# Nanobody design at a helical face of a YlbF family regulator

A tyrosine stood at the centre of this binding site, projecting from a helix with charged residues beside it and hydrophobic patches farther out. The target was a YlbF family regulator from a Tissierellia bacterium, possibly one domain of the protein, and the binder was a 115-residue nanobody. Nothing was measured: the structures were predicted, and every effect on binding was judged from a model's assessment of the interface.

Target sequence: MSNPYDKARELARSIKESDAYQKFMEQKKLIDEDPETKTMLSDFQKRQYELQLKQMNEEELSEEDSKKLQELFQILSLNNKASDYLAAEYQFGLMMQEISKTLSDIIDE

Starting nanobody: EVQLVESGGGLVQAGESLRLSCAASGSISSFRPVGWYRQPPGKQREGVAAIFSDGDTIYAESVKGRFAISKANAKNTVYLQMNSLRPEDTAVYYCKVERGVFSYWGQGTQVTVSS

This is the structural model for those sequences.
């Protein structure tokens, strides 16, 4: 097996052993077992994506769009499972972003 | 790892239709959507359409009523039906798949619409 492929497998193992990965996978399992919370989280993430898309395309953001997202955030902030999931997802995302940047620096972007 | 292959691009006349396909090499199961993006010549990439796991869709304002995103779960494939094409739809079209916190982009397929 060539050296880069062995190192890639070692990296994957290190990621799986990290606190960020383990907490994220644990929270993902808890959400998968709670359909009501999963639905609320899904609705929130759809609204986030919708607004992100409008901003990317320089489309107008309606007052209704902002209100819907704020209402979902308020509901989610009172739900510990949803909040814990979002925090774990964020922390894991930061780690993966840094790793991805290290790899992408090899190629000119 | 997810690999994405876009297909269906080409050269067409204004008013004609094209259907783009994005085949994924793994299962797609996340809170995040599968989406189509495009990069017009000399411009920044922009969002076109997205479809969520429950079938909900969103569209950019510039393509509403003309484009339709759909999926075939059995084939792990997402489609973009592009009707009533205009020269301003000329772009490289990319699909993007999200799986957990990871985002994956396809290589892109060129769509050219001549007037």

Numbering runs sequentially along each chain, with no antibody scheme applied. In the starting model, the target's central Tyr49 lay against the binder's Pro33, Ala50 and Phe52 and hydrogen-bonded to its framework Tyr37. The binder's Asp54 and Asp56 formed salt bridges with target Lys46, while its Val101 and Phe102 covered target Phe92 and Met96. All mutations were in the binder, and each design was built on and compared with the best so far, called the reference.

## The CDR1 and CDR3 flanks

Arg32His + Gly100Asp outperformed the starting nanobody in silico. In CDR3, Gly100 had made no lasting contact, whereas Asp100 lay against target Phe24 and Lys28 and formed a salt bridge with the lysine. Binder Val101 also reached target Gly93. CDR1 gave up ground: His32 lacked the arginine's salt bridge to target Glu89 and only grazed Ser42, Gln45 and Lys46, while binder Phe31 lost some contacts. The new charge pair was the likeliest source of the gain, though neither mutation was tested alone. Both were carried forward in the new reference.

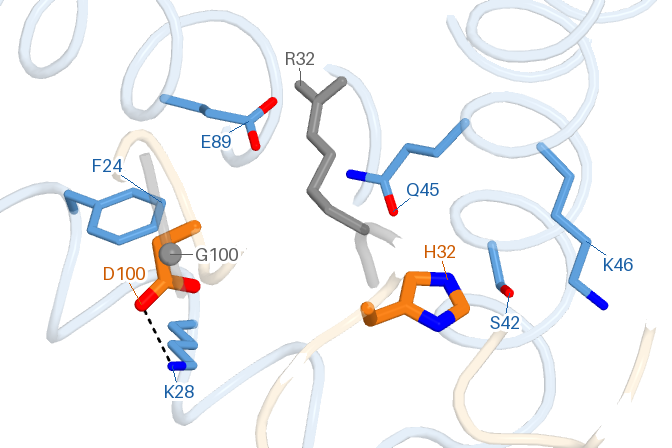
Arg32His + Gly100Asp near target Phe24, Lys28, Ser42, Gln45, Lys46 and Glu89, with old side chains gray, new ones orange and target residues blue. These views use one predicted model apiece and draw its polar contacts as dashes; a bond that most other predictions lack is treated as absent in the text.

Ala50Arg + Phe52Tyr + Asp56Trp + Val101Leu scored far below the reference, and the nanobody could not be placed reliably on the target. The mutations put a long cation where Ala50 had met target Tyr49, removed an acidic partner of target Lys46 and enlarged the valine beside target Phe92, Gly93 and Met96. Any of these might have been disruptive.

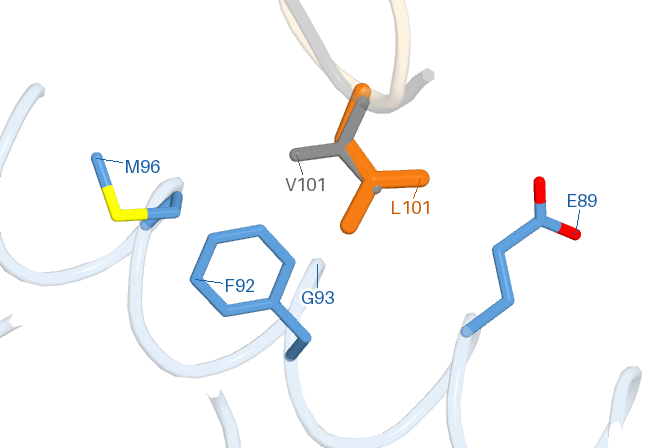
Val101Leu laid onto the earlier design's pose, beside target Glu89, Phe92, Gly93 and Met96.

Phe52Tyr + Val101Ile underperformed in silico. In CDR2, Tyr52 kept the contact with target Lys46 but lost the one with Tyr49. In CDR3, Ile101 still met target Phe92 and Met96 but no longer Gly93. Binder Tyr37 gained a contact with target Leu53, yet the result suggested that an added hydroxyl, an added methyl or both fitted less well.

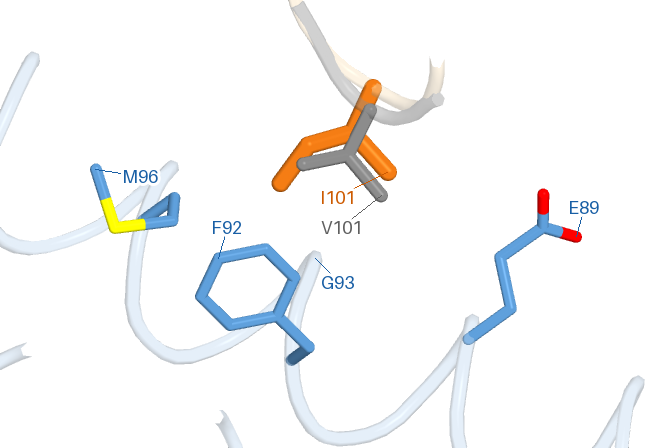
Val101Ile with target Glu89, Phe92, Gly93 and Met96.

## Around target Lys46 and Tyr49

His32Asn + Gly35Leu + Phe52Leu + Asp54Arg was predicted to destabilize the complex greatly. Asn32 gained a hydrogen bond to target Gln45 and Leu52 kept the phenylalanine's partners, but Leu35 made no lasting contact where glycine had brushed target Tyr49. Arg54 rested against target Ser42, and both salt bridges to Lys46 disappeared. Tyr49 also lost its contact with binder Ala50 and its hydrogen bond to binder Tyr37. The charge reversal next to a lysine was a plausible contributor to this broad loosening.

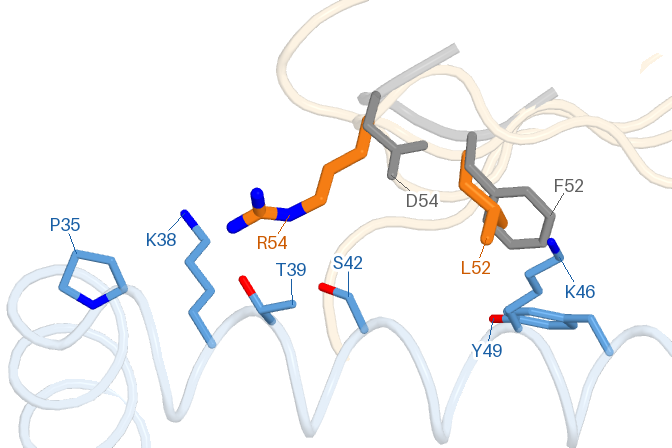
Phe52Leu and Asp54Arg with target Pro35, Lys38, Thr39, Ser42, Lys46 and Tyr49.

Pro33Ser + Ala50Val + Asp56Glu + Glu98Pro also fell far below the reference in silico. Glu56 bridged to target Lys46 and Arg47, and Pro98 met Tyr49, which Glu98 had only skimmed. Binder Arg99 reached target Tyr49 and Glu89, and the backbone of binder Val101 hydrogen-bonded to target Ser100. However, Ser33 and Val50 largely or wholly left Tyr49, the binder's Tyr37 hydrogen bond broke, and its Asp100 withdrew from target Phe24 and Lys28. The new contacts apparently could not make up for the disturbed core.

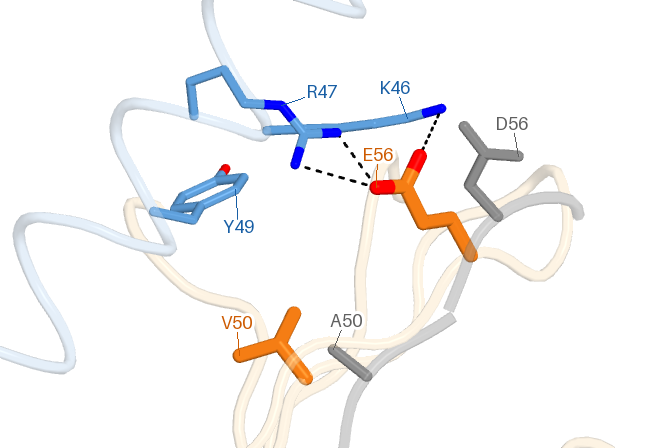
Asp56Glu and Ala50Val with target Lys46, Arg47 and Tyr49.

Ala50Val + Ile58Leu scored about level with the reference and was not kept. This time Val50 stayed against target Tyr49, so valine could evidently be accommodated there. Leu58 retained the isoleucine's contact with target Glu50 but not with Tyr49, which instead gained contact and a hydrogen bond with binder Glu98.

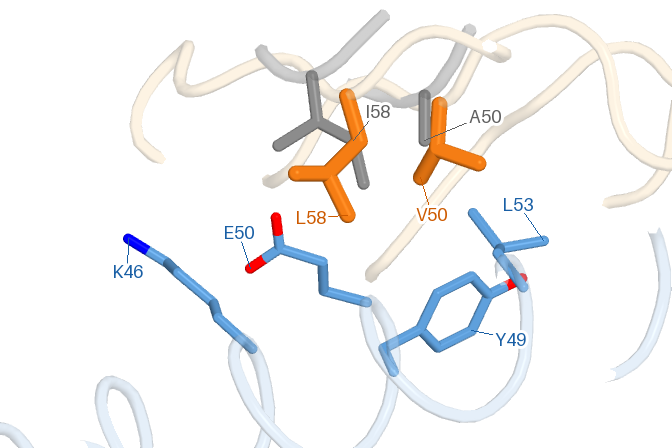
Ile58Leu and Ala50Val with target Lys46, Tyr49, Glu50 and Leu53.

Ala50Ile + Ile58Asn + Glu98Val + Asp100Phe underperformed heavily in silico and yielded no dependable binding geometry. The first three mutations changed size or polarity around target Tyr49, and the last removed the acid paired with target Lys28. Their effects could not be separated.

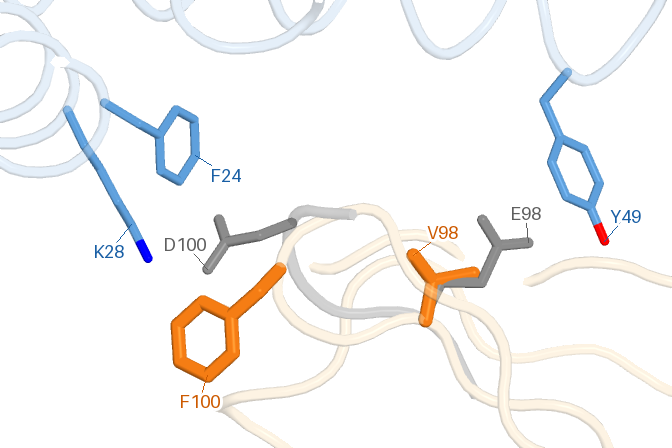
Asp100Phe and Glu98Val superimposed on the earlier design's pose, with target Phe24, Lys28 and Tyr49.

With Pro33Gly + Asp54Tyr + Ile58Arg + Glu98Leu, the predicted score again dropped far below the reference, and the nanobody's position was uncertain. All three residues replaced at positions 33, 58 and 98 had been at or near target Tyr49, and Asp54 had paired with target Lys46. Exchanging a rigid proline for glycine may also have loosened CDR1.

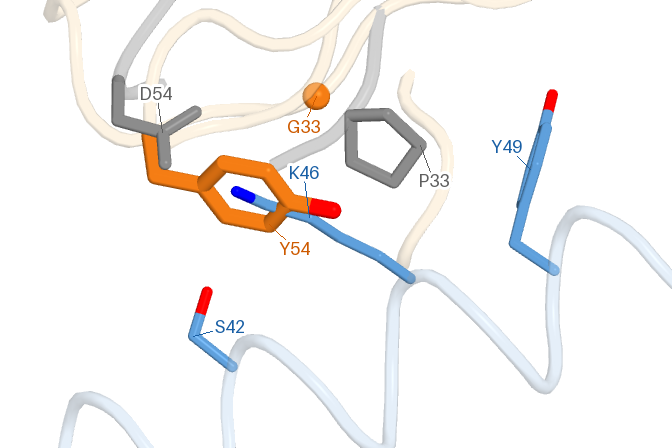
Asp54Tyr and Pro33Gly overlaid on the earlier design's pose, with target Ser42, Lys46 and Tyr49.

Ile58Ala + Phe102Leu was predicted to destabilize the complex. Ile58 had covered target Tyr49 and Glu50, but alanine came only within marginal reach of Glu50 and Leu53. In CDR3, Leu102 kept target Met96 and lost the phenylalanine's contact with Phe92. Both mutations removed nonpolar surface, a reasonable explanation for the decline.

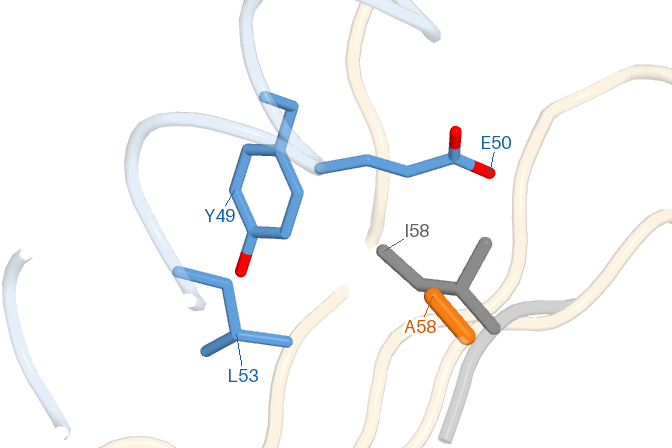
Ile58Ala with target Tyr49, Glu50 and Leu53.

Phe52Tyr + Asp54Arg scored far below the reference in silico. Tyr52 once more met target Lys46 without reaching Tyr49, and Arg54 traded the salt bridge to Lys46 for a glancing contact with target Ser42. The drop was larger than with Phe52Tyr + Val101Ile, which pointed to the charge reversal without isolating it.

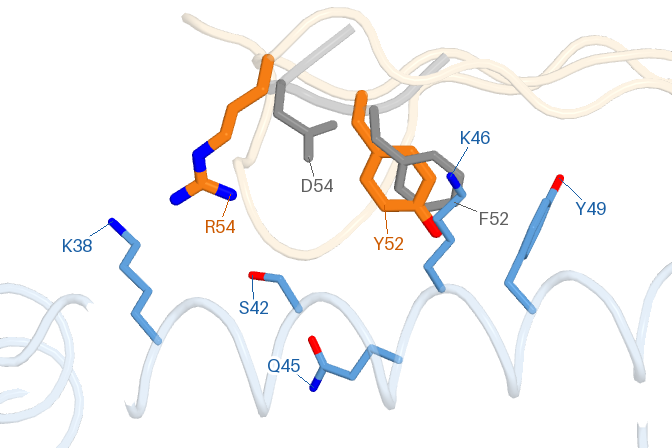
Phe52Tyr + Asp54Arg with target Lys38, Ser42, Gln45, Lys46 and Tyr49.

## Target Glu89 and the CDR2 surface

His32Lys + Phe52Trp + Ile58Leu + Arg99Ile was predicted to stabilize the complex. Lys32 restored the salt bridge to target Glu89 that histidine had lacked, and neighbouring Phe31 gained contacts with target Ile31, Lys38 and Leu41. Trp52 offered a broader ring to the same target residues, Lys46 and Tyr49, and Leu58 preserved contact with Tyr49 and Glu50. Position 99 made no lasting contact before or after. The recovered charge pair and larger ring were both credible contributors. All four mutations were carried forward in the new reference.

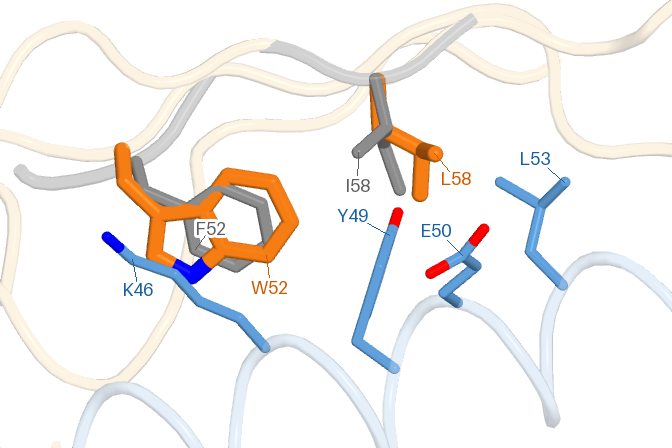
Ile58Leu and Phe52Trp with target Lys46, Tyr49, Glu50 and Leu53.

Ser30Tyr + Asp56Lys + Leu58Asp + Val101Leu underperformed this reference by a wide margin in silico, leaving no trustworthy model of the complex. Judged from the reference, Lys56 would have faced target Lys46 and Asp58 target Glu50, in each case pairing like charges. The design also added bulk where Ser30 had brushed target Lys38 and where Val101 had fitted beside target Gly93, so repulsion was only one possible cause.

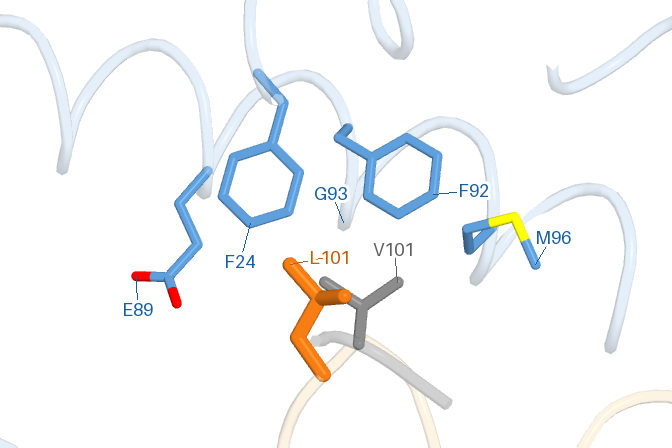
Val101Leu with target Phe24, Glu89, Phe92, Gly93 and Met96.

Lys32Arg + Trp52Phe, which returned both positions to their starting residues, scored below the reference in the prediction. Arg32 still bridged to target Glu89, and Phe52 still met target Lys46 and Tyr49. The unchanged contacts did not explain the loss, but the result supported a benefit from Lys32, Trp52 or their combination.

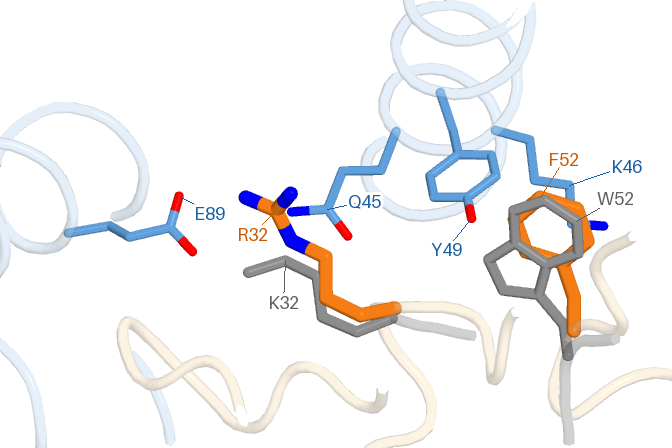
Trp52Phe and Lys32Arg with target Gln45, Lys46, Tyr49 and Glu89.

Trp52Phe + Ser103Gln was likewise predicted to destabilize the complex. Phe52 kept the same target partners, and CDR3 position 103 had no lasting contact as either serine or glutamine. The smaller ring was the simpler suspect, though an indirect effect on CDR3 remained possible.

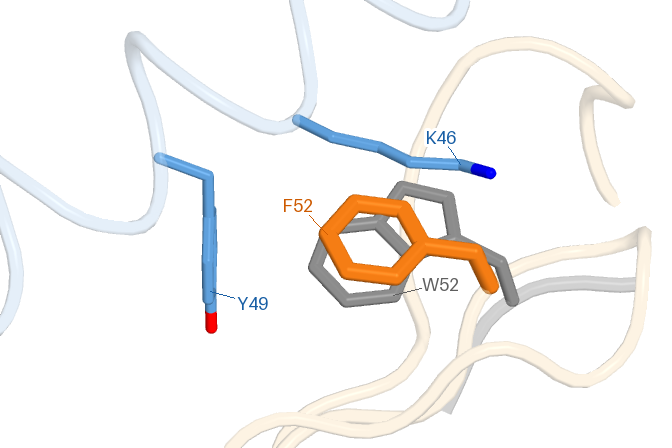
Trp52Phe with target Lys46 and Tyr49.

## The CDR1 contact patch

Pro33Val + Trp52Phe roughly matched the reference in silico and was not adopted. Val33 took over the proline's contact with target Tyr49, and Phe52 held Lys46 and Tyr49, while binder Phe31 lost target Ile31, Lys38 and Leu41. Those outer contacts therefore seemed dispensable here. Either valine offset the smaller ring or the advantage of tryptophan was modest.

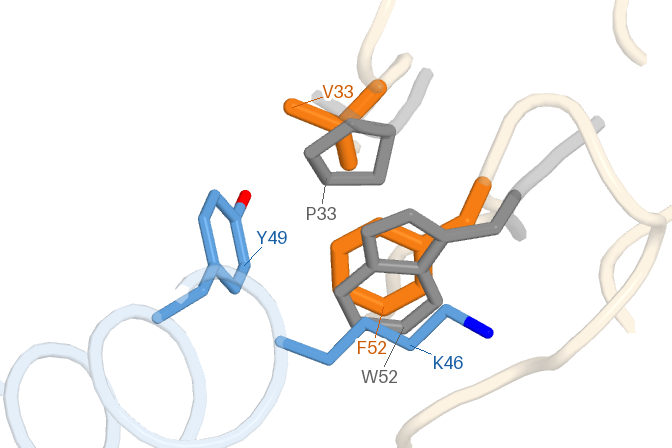
Trp52Phe and Pro33Val with target Lys46 and Tyr49.

Phe31Val + Asp56Ile underperformed in silico. Phe31 had spanned target Ile31, Lys38, Leu41, Ser42 and Tyr85, of which valine reached only Lys38. Ile56 could not form the aspartate's salt bridge and scarcely met target Lys46. Lost nonpolar coverage and lost charge pairing could each have contributed.

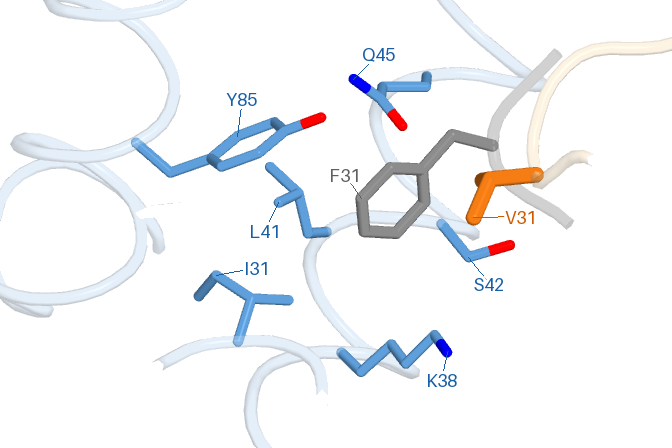
Phe31Val with target Ile31, Lys38, Leu41, Ser42, Gln45 and Tyr85.

## The interface as a whole

The best design was the reference reached with His32Lys + Phe52Trp + Ile58Leu + Arg99Ile. Relative to the start, it carried Arg32Lys + Phe52Trp + Ile58Leu + Arg99Ile + Gly100Asp and scored far above it in silico, although its predicted interface was only moderately confident.

Final nanobody: EVQLVESGGGLVQAGESLRLSCAASGSISSFKPVGWYRQPPGKQREGVAAIWSDGDTLYAESVKGRFAISKANAKNTVYLQMNSLRPEDTAVYYCKVEIDVFSYWGQGTQVTVSS

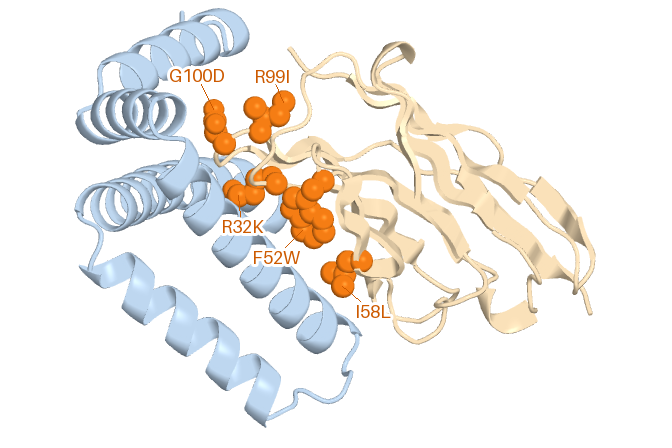
The whole final complex, with the target pale blue, the binder pale orange and the side chains that differ from the start as orange spheres.

The predictions favored enclosing target Tyr49 with compact side chains at binder positions 33 and 50, tryptophan or phenylalanine at 52, leucine or isoleucine at 58, and a hydrogen bond from Tyr37. Around that core they favored complementary charges: binder Asp54 and Asp56 for target Lys46, Asp100 for target Lys28 and Lys32 for target Glu89. Nonpolar coverage came from binder Phe31 near target Leu41 and Tyr85, and from Val101 and Phe102 over target Phe92 and Met96. The framework also contributed, with backbone hydrogen bonds from binder Gly47 and Glu61 to target Asn57 and Glu59.

The predictions disfavored designs with a positive charge at binder position 54 or 56, tyrosine at 52, a polar or very small residue at 58, a side chain larger than valine at 101, or a smaller one in place of Phe31 or Phe102. Because mutations always came in groups, these preferences remained inferences about individual positions.